Recognition of a helix-turn-helix protein by an antibody Fv

A binder to this helix-turn-helix domain-containing protein from Acetobacteraceae faces a mixed surface. Small hydrophobic patches lie among acidic and basic side chains, and helices give way to loops with exposed backbone groups. The chemical problem is to cover the nonpolar parts without leaving a buried polar group unpaired.

The target sequence is: MMLIPTPADIECAAARQGQSIGDVCKRAGVARSTFQRWKSGETSPTISVLTKLVKALGENNETPDPNSEAA

The starting Fv is: VH: QVQLVQSGPEVKKPGASVKVSCKASGYTLTHYDISWVRQAPGQGLEWLGWIDPLNGETNYAQKFQGRVTMTTDTSTSTASMELRSLRSDDTAVYYCARTLSIPLSRGPGRLNGDSDPWGQGTLVTVSS VL: DIQMTQSPVSLSASVGDRVTITCRASQSVGNLLNWYQQKPGRAPKLLIYYASILKTGGPSRFSGRGSETEFSLTISSLQPEDFATYYCQQVGSSPWTFGQGTKLEIK

The two are predicted to dock like this:
């Protein structure tokens, strides 16, 4: 039995890290519209999309490049 | 860079307690859970539990329930693990590790991720 | 408790070999499985999480596969620095449990 987060779960995880879902999507290389279609129920996420989002949440270093916008 | 630096080695007698500390730097302590894992000499890895520094919630392996207490201090960015009623088979290197965990709104579980980074380890020796 | 059984327990191989280590769970853990590398005297180091996600900066010769109860870690072309002990870990059910480890040695 595979455990798959909902869009709300991803949003809550982002918020825990002080980040918007847009910040996480950008770091993951996932279009915000792809996330929004999943959230609305229009689509289901691919394994690739889930992997990218989870990777972005797990590998948040919080010490960005000097030219990066703060999250 | 994200780092976890642990307190130094401990030597204890059976029946005593030990408290191992783990200082986090390079990230905000409350953004991730902290797990504790041990490794007896020449043996594999054994998970003791995790703590959520944001709210103090813990999950202890049943084997250690009643003997272990995990705490955090956000003002010093430090996690601690206390193991009580020590026995000789508690001799091990104790590690802390930053752990991703995503509570799931559907069902009872969490999407538990990786543990990275790990602290350098703290040798606790329990001998008569 | 979910038992994680690794195979083989130890393995001798040559530089350049393709190596596969397996991990079997006594109950389904979905894809909630990590792989760690540990060198003597060092803390474990994350290689792969969520069964198949290679940690950023990890060598591309490492890959993970599997779901539910059957998982594998493959090193496509073994390098001298890969001699270590490898552990799988399930994080699908408390208590989180590790396999017993696979020691990879140079032939």
């Amino acid at each position: 039995m595979m455990l798959i987060p909902t869009p709300a779960d991803i949003e809550c995880a982002a918020a825990r890290q002080g980040q918007s879902i847009g910040d996480v999507c950008k770091r993951a290389g996932v279009a915000r519209s792809t996330f929004q279609r999943w959230k609305s129920g229009e689509t289901s996420p691919t394994i690739s999309v889930l992997t990218k989002l989870v990777k972005a949440l797990g590998e948040n270093n919080e010490t960005p490049d000097p030219n990066s916008e703060a999250a | 860079q994200v780092q976890l630096v642990q307190s130094g080695p401990e030597v204890k007698k059976p029946g005593a307690s030990v408290k191992v500390s783990c200082k986090a730097s390079g990230y905000t302590l409350t953004h991730y859970d902290i797990s504790w894992v041990r490794q007896a000499p020449g043996q594999g890895l054994e998970w003791l539990g995790w703590i959520d520094p944001l709210n103090g919630e813990t999950n202890y392996a049943q084997k250690f329930q009643g003997r272990v207490t995990m705490t955090t201090d956000t003002s010093t960015s430090t996690a601690s693990m206390e193991l009580r009623s020590l026995r000789s088979d508690d001799t091990a290197v104790y590690y802390c590790a930053r752990t991703l965990s995503i509570p799931l709104s559907r069902g009872p579980g969490r999407l538990n991720g990786d543990s990275d980074p790990w602290g350098q380890g703290t040798l606790v020796t329990v001998s008569s | 408790d979910i038992q994680m059984t690794q195979s083989p327990v130890s393995l001798s191989a040559s530089v350049g070999d393709r190596v596969t280590i397996t991990c079997r769970a006594s109950q389904s853990v979905g894809n909630l499985l990590n792989w760690y590398q540990q060198k003597p005297g060092r803390a474990p180091k994350l290689l792969i999480y969520y069964a198949s996600i290679l940690k950023t900066g990890g060598p591309s010769r490492f890959s993970g596969r599997g779901s539910e109860t059957e998982f594998s870690l493959t090193i496509s072309s073994l390098q001298p620095e890969d001699f270590a002990t490898y552990y799988c870990q399930q994080v699908g059910s408390s208590p989180w449990t590790f396999g017993q480890g696979t020691k990879l040695e140079i032939k």

All structures here are computed, and every binding effect is a prediction drawn from them, not a measurement. Numbering runs sequentially along each chain, without an antibody numbering scheme. Binder residues are labelled heavy-chain or light-chain, and unlabelled residues belong to the target.

At the start, heavy-chain Asp33 and Asp52 form salt bridges with Arg16. The CDR-H1 loop reaches Gln17 and Glu62, CDR-H3 spans the stretch from Leu3 to Ala13 and meets Leu57 and Gly58, and the light chain touches Met2, Thr51, Lys55 and Glu59. Each variant is built on the incumbent, the best design so far, and its edits are carried forward only if it takes that place.

Modeling suggests that with heavy-chain p.Tyr27His+p.Pro53Ile and light-chain p.Ser28Glu the binder loses affinity. These positions, in CDR-H1, CDR-H2 and CDR-L1, only graze the target. Nearby, however, heavy-chain Thr30 and His31 lose backbone hydrogen bonds to Arg16, and heavy-chain Tyr32 loses its bond to the Leu57 backbone, so the harm may be indirect.

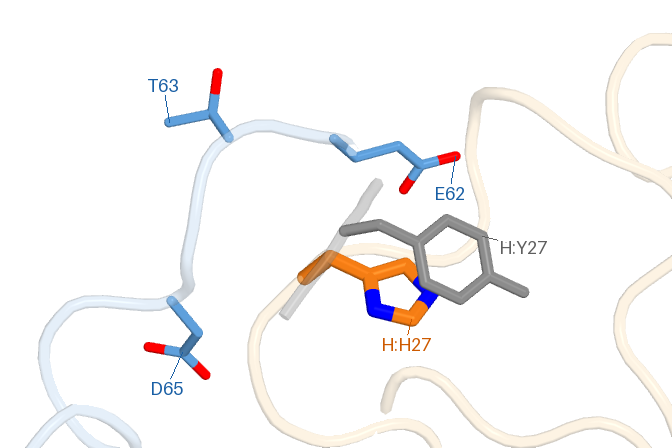
Heavy-chain p.Tyr27His near Glu62, Thr63 and Asp65, with the old binder laid onto the new pose; old side chains are gray, new ones orange and target residues blue. In every panel, a dashed line is a polar contact in that particular model; the text goes by what most predictions agree on, which may be fewer bonds.

With heavy-chain p.Tyr27Phe and light-chain p.Tyr50Asn, the predicted binding is looser. Heavy-chain Phe27 still brushes Glu62, and light-chain Asn50, in CDR-L2, just reaches Val54. Heavy-chain Tyr32 loses its hydrogen bonds to Gln17 and Leu57, suggesting that one or both tyrosines support the interface indirectly.

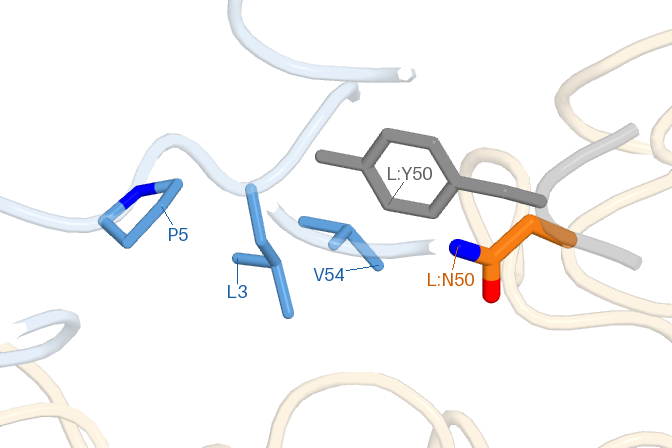
Light-chain p.Tyr50Asn with Leu3, Pro5 and Val54.

Heavy-chain p.Leu54Arg+p.Pro103Ala is likely an improvement. The CDR-H2 leucine has no steady contact, whereas the arginine packs against Arg16. Like charges repel, but guanidinium groups can stack, and the neighbouring aspartates may offset the charge. Heavy-chain Ala103 only skims Asp9, like the proline. Neither edit is isolated, and both enter the incumbent.

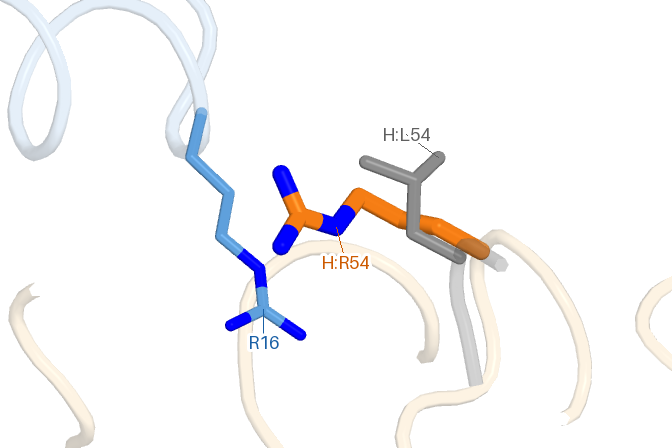
Heavy-chain p.Leu54Arg beside Arg16.

The heavy-chain p.Ile102His variant is predicted to bind far less tightly than the incumbent. This CDR-H3 isoleucine packs against Asp9 and Ala13 on the first helix. The variant yields no reliable pose, so one can only infer that a polar ring suits this spot poorly.

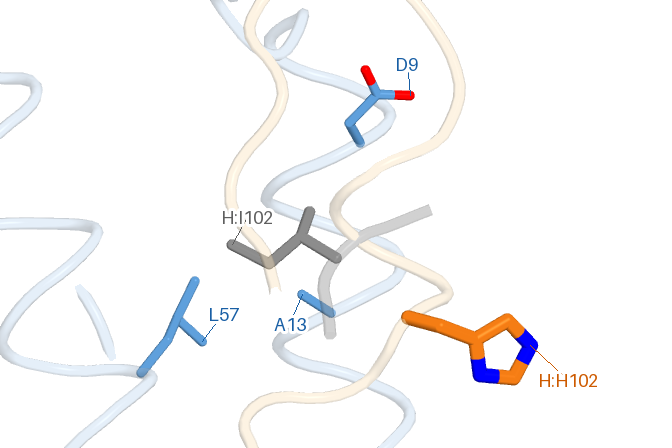
Heavy-chain p.Ile102His, laid onto the earlier pose, with Asp9, Ala13 and Leu57.

Under heavy-chain p.Arg98Thr+p.Ser105His and light-chain p.Tyr49Lys, modelled binding is impaired. In CDR-H3, the threonine gives up the arginine's hydrogen bond to the Asn60 backbone, and the histidine keeps Asp9 but loses Thr6. The framework lysine, despite its complementary charge, scarcely touches Glu59, which the tyrosine both packs against and hydrogen-bonds. Any of these losses could contribute.

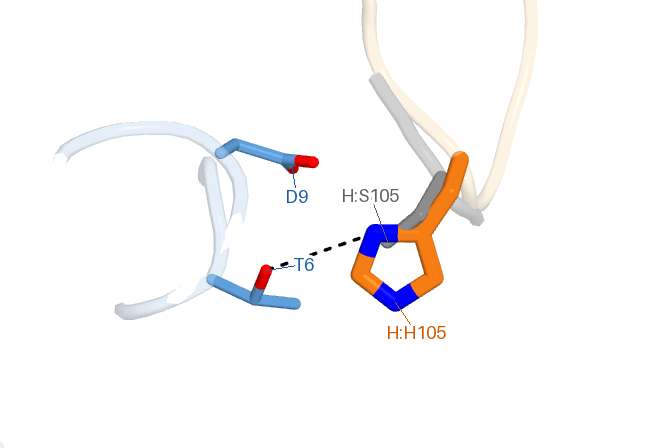
Heavy-chain p.Ser105His with Thr6 and Asp9.

Heavy-chain p.Arg106Ser presumably makes the binder superior to the incumbent. The CDR-H3 arginine packs on Thr6, while the serine has no steady partner. Contacts do not explain the gain, though shedding a long, flexible cation may lower the cost of binding. The edit is carried forward.

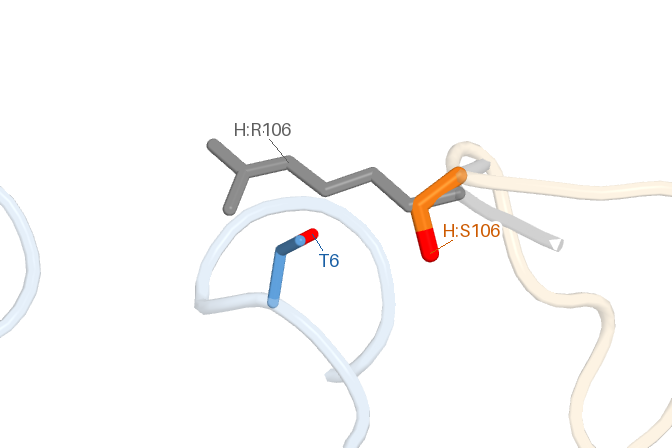
Heavy-chain p.Arg106Ser near Thr6.

Modeling suggests that heavy-chain p.His31Leu costs affinity. The histidine packs against Gln17 and Glu62 and hydrogen-bonds to the latter; leucine keeps only the backbone bond to Arg16. The pose shifts, and heavy-chain Tyr27 and Thr28 also let go of Glu62. This lone edit implies that the polar ring helps anchor CDR-H1.

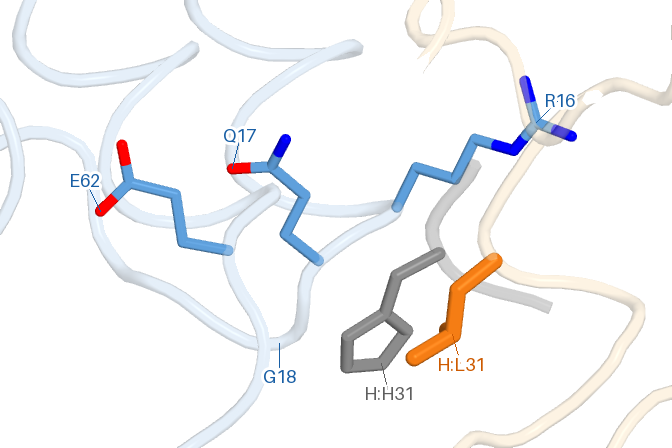
Heavy-chain p.His31Leu with Arg16, Gln17, Gly18 and Glu62.

With heavy-chain p.Arg110Tyr and light-chain p.Asn31Leu+p.Ile53Tyr, the binder is expected to hold the target more loosely. The CDR-H3 edit removes a like charge near Arg16, and light-chain Leu31 adds Ile47 to its Met2 contact. Against this, light-chain Tyr53 in CDR-L2 keeps Thr51 but loses Lys55, and light-chain Glu68 releases the Met1 backbone. The apparent gains seem not to compensate.

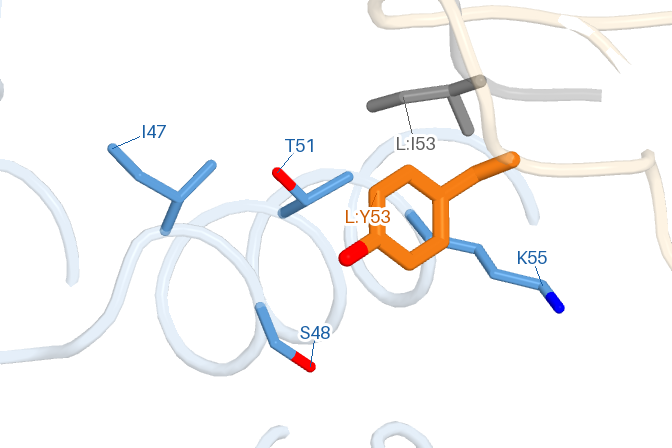
Light-chain p.Ile53Tyr with Ile47, Ser48, Thr51 and Lys55.

Heavy-chain p.Thr30Val+p.Leu100Arg with light-chain p.Leu54Tyr is likely a large setback. Heavy-chain Val30 and light-chain Tyr54 retain their backbone bonds. Heavy-chain Leu100 packs on Leu57 and Gly58 near a helix end, whereas the arginine bonds to the Val54 and Leu57 backbone. It may compete with heavy-chain Tyr32, which loses both Leu57 and Gln17.

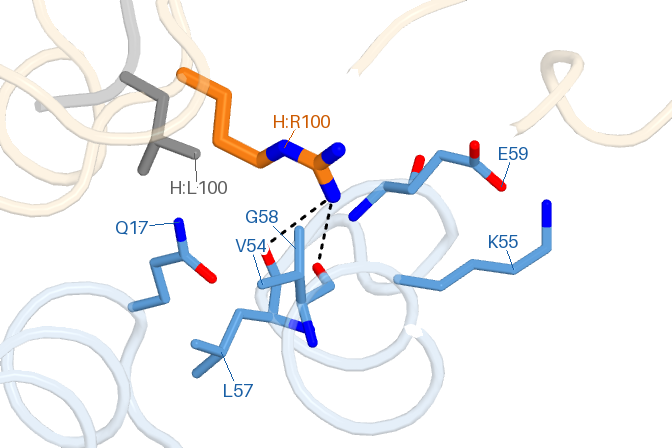
Heavy-chain p.Leu100Arg with Gln17, Val54, Leu57 and Gly58.

The heavy-chain p.Leu100Phe variant is predicted to bind about as tightly as the incumbent. The ring covers Leu57 and Gly58 as leucine does, and heavy-chain Tyr32 keeps Gln17 while moving its backbone partner from Leu57 to Gly58. A larger nonpolar group seems tolerated, but the incumbent stands.

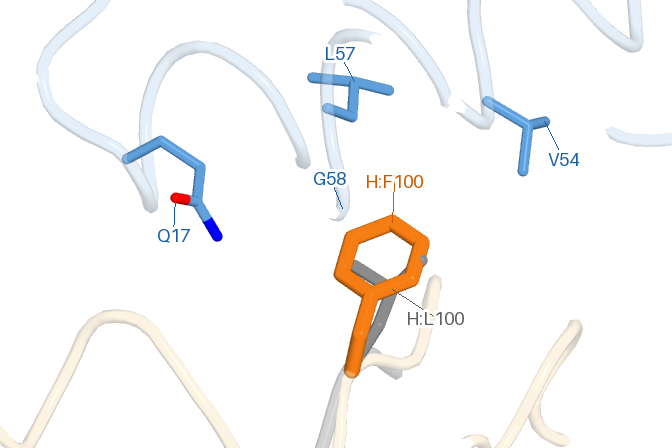
Heavy-chain p.Leu100Phe with Gln17, Val54, Leu57 and Gly58.

Under heavy-chain p.Leu100Pro and light-chain p.Leu54Thr, predicted binding is severely impaired. The original leucines provide, respectively, packing on Leu57 and Gly58 and a backbone bond to Lys55. No dependable pose emerges. Proline may distort the base of CDR-H3, but the edits cannot be separated.

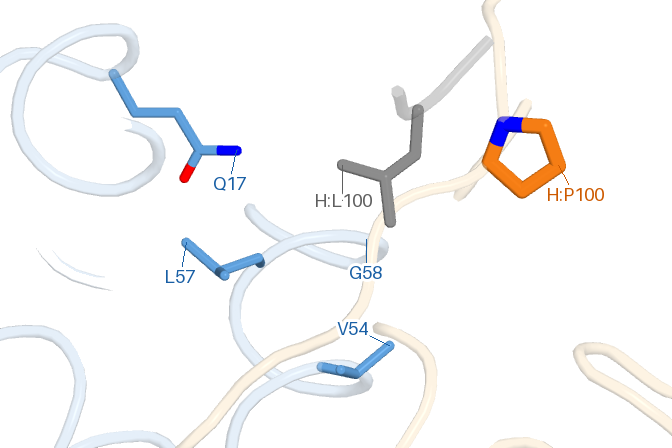
Heavy-chain p.Leu100Pro, laid onto the earlier pose, with Gln17, Val54, Leu57 and Gly58.

Heavy-chain p.Arg98Phe+p.Leu100Tyr with light-chain p.Tyr50Ile presumably makes the binder far inferior. Heavy-chain Phe98 cannot replace the arginine's bond to Asn60. Heavy-chain Tyr100 takes up that backbone partner but leaves Leu57, while light-chain Ile50 barely reaches Val54, on which the tyrosine now packs. Heavy-chain Tyr32 again loses Gln17 and Leu57, so the damage appears widespread.

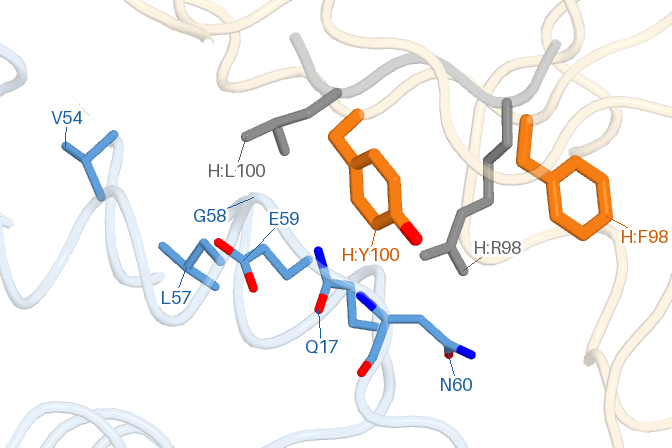
Heavy-chain p.Arg98Phe+p.Leu100Tyr with Leu57, Gly58, Glu59 and Asn60.

Modeling suggests a large loss of affinity upon heavy-chain p.His31Asn+p.Ile102Leu and light-chain p.Asn31Ile. Heavy-chain Asn31 keeps Gln17 but not Glu62, heavy-chain Leu102 keeps Ala13 but not Asp9, and light-chain Ile31 still packs on Met2. Losing Glu62 echoes the leucine variant at heavy-chain position 31, although it may not explain the whole decline.

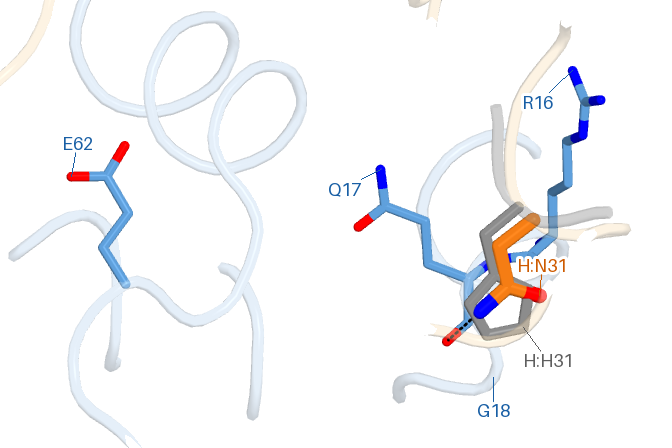
Heavy-chain p.His31Asn with Arg16, Gln17, Gly18 and Glu62.

With heavy-chain p.Leu100Ile+p.Leu104Phe, the modelled binder holds more loosely. The phenylalanine, farther along CDR-H3, adds Ile4 to the Leu3 and Pro5 contacts. The isoleucine, however, loses Leu57, and heavy-chain Tyr32 loses its bonds to Gln17 and Leu57. Branching next to the backbone may be the wrong shape for heavy-chain position 100.

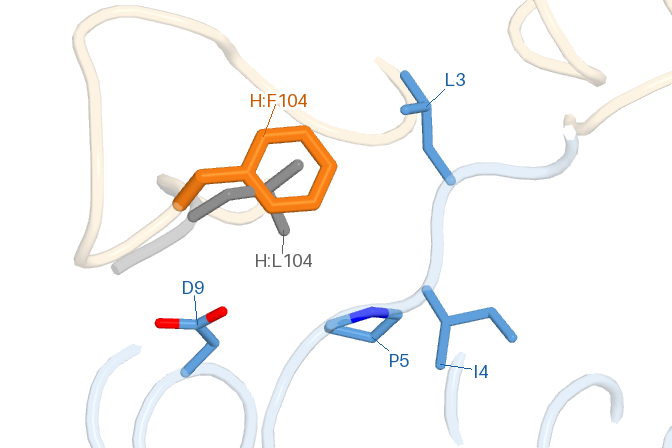
Heavy-chain p.Leu104Phe with Leu3, Ile4, Pro5 and Asp9.

Heavy-chain p.Leu100Tyr with light-chain p.Ser28Lys is likely a setback. The lysine merely grazes Met1, as the serine does. The tyrosine covers Leu57 and Gly58 but also presses on Gln17, and heavy-chain Tyr32 loses its hold on all of them. Since phenylalanine is tolerated, the added hydroxyl is a plausible cause.

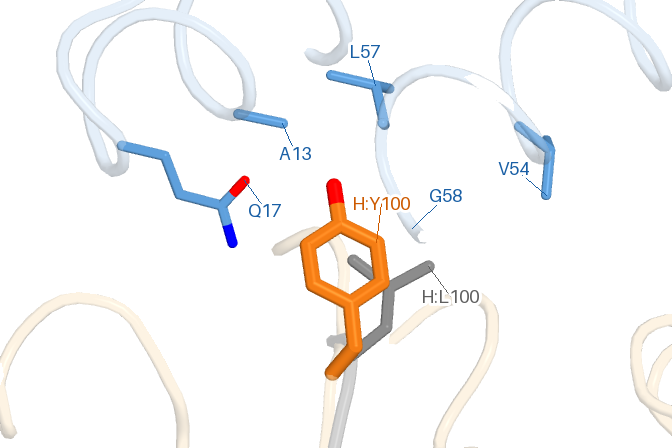
Heavy-chain p.Leu100Tyr with Ala13, Gln17, Val54, Leu57 and Gly58.

The heavy-chain p.His31Asn+p.Arg54Gly+p.Pro108Ser variant is predicted to bind far less tightly than the incumbent. The asparagine gains a bond to the Gln17 backbone but again misses Glu62, and glycine removes the packing on Arg16. Heavy-chain position 108 has no steady contact either way. Weakening CDR-H1 and CDR-H2 together may account for the size of the loss.

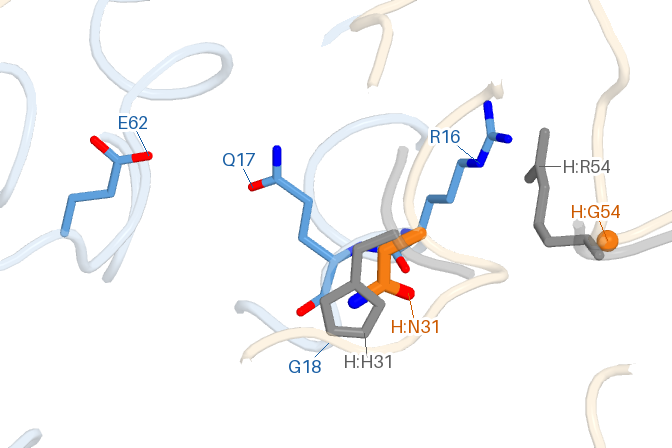
Heavy-chain p.His31Asn+p.Arg54Gly with Arg16, Gln17, Gly18 and Glu62.

Under heavy-chain p.Leu111Thr and light-chain p.Tyr49His, computed binding is impaired. The small, polar threonine in CDR-H3 gives up the leucine's packing on Pro5. The histidine still lies against Lys55 but loses Glu59, probably because it lacks the reach of tyrosine's hydroxyl.

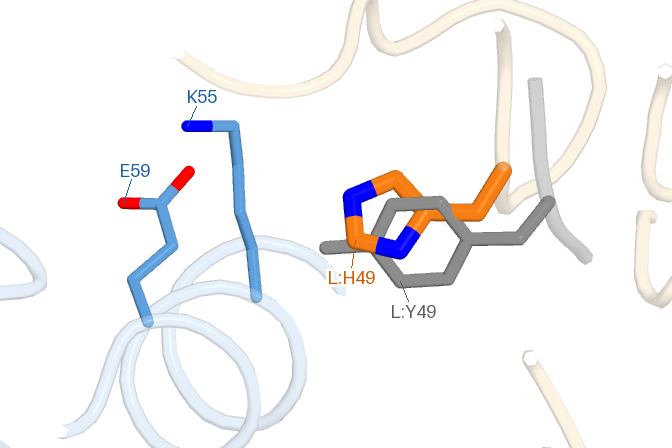
Light-chain p.Tyr49His with Lys55 and Glu59.

Heavy-chain p.Leu100Phe+p.Ile102Leu+p.Asn112Leu presumably makes the binder superior to the incumbent. The phenylalanine keeps Leu57 and Gly58. Heavy-chain Leu102 moves from Asp9 and Ala13 to Pro5, while heavy-chain Leu104 loses its packing on Leu3 and Pro5. Heavy-chain Leu112 packs on Val54, where the asparagine has no steady contact. That nonpolar pairing is an attractive explanation, but it is not isolated, and the edits are kept together.

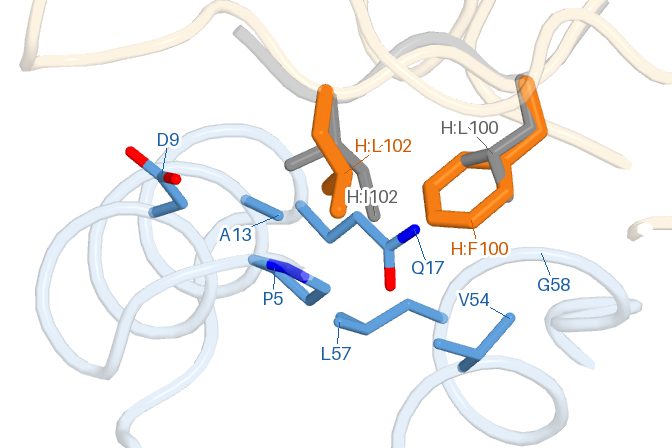
Heavy-chain p.Leu100Phe+p.Ile102Leu with Pro5, Asp9, Ala13, Leu57 and Gly58.

This variant is the overall best, with a confidently modelled interface and far better predicted binding than the start. It carries heavy-chain p.Leu54Arg+p.Leu100Phe+p.Ile102Leu+p.Pro103Ala+p.Arg106Ser+p.Asn112Leu and an unchanged light chain.

Its sequence is: VH: QVQLVQSGPEVKKPGASVKVSCKASGYTLTHYDISWVRQAPGQGLEWLGWIDPRNGETNYAQKFQGRVTMTTDTSTSTASMELRSLRSDDTAVYYCARTFSLALSSGPGRLLGDSDPWGQGTLVTVSS VL: DIQMTQSPVSLSASVGDRVTITCRASQSVGNLLNWYQQKPGRAPKLLIYYASILKTGGPSRFSGRGSETEFSLTISSLQPEDFATYYCQQVGSSPWTFGQGTKLEIK

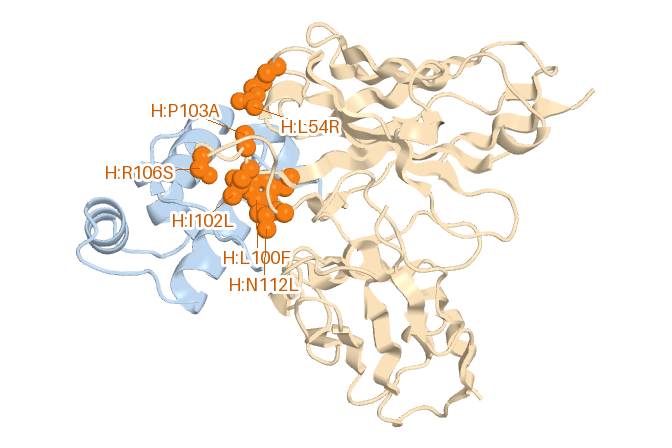
The final complex, with the target pale blue, the binder pale orange and side chains that differ from the start as orange spheres.

The predictions favor a polar network beside a hydrophobic CDR-H3. Arg16 is held by heavy-chain Asp33 and Asp52 and the CDR-H1 backbone, with heavy-chain Arg54 alongside. Glu62 favors histidine at heavy-chain position 31, and Gln17 and the Leu57 backbone pair with heavy-chain Tyr32. Heavy-chain Arg98 bonds to the Asn60 backbone, heavy-chain Ser105 to Asp9, and light-chain Tyr49 to Glu59, while light-chain Ile53 covers Thr51 and Lys55. For the nonpolar patches, the models favor leucine or phenylalanine at heavy-chain position 100 over Leu57 and Gly58, and aliphatic side chains at heavy-chain positions 102, 111 and 112 over Pro5 and Val54. Serine is preferred to arginine at heavy-chain position 106.

The clearest edits to avoid, each modelled alone, are leucine at heavy-chain position 31 and histidine at heavy-chain position 102. Combined edits also argue against arginine, tyrosine, proline or isoleucine at heavy-chain position 100, and against replacing heavy-chain Arg98 or light-chain Tyr49 and Tyr50. Across these predictions, no added contact makes up for breaking the hydrogen bond between heavy-chain Tyr32 and Gln17.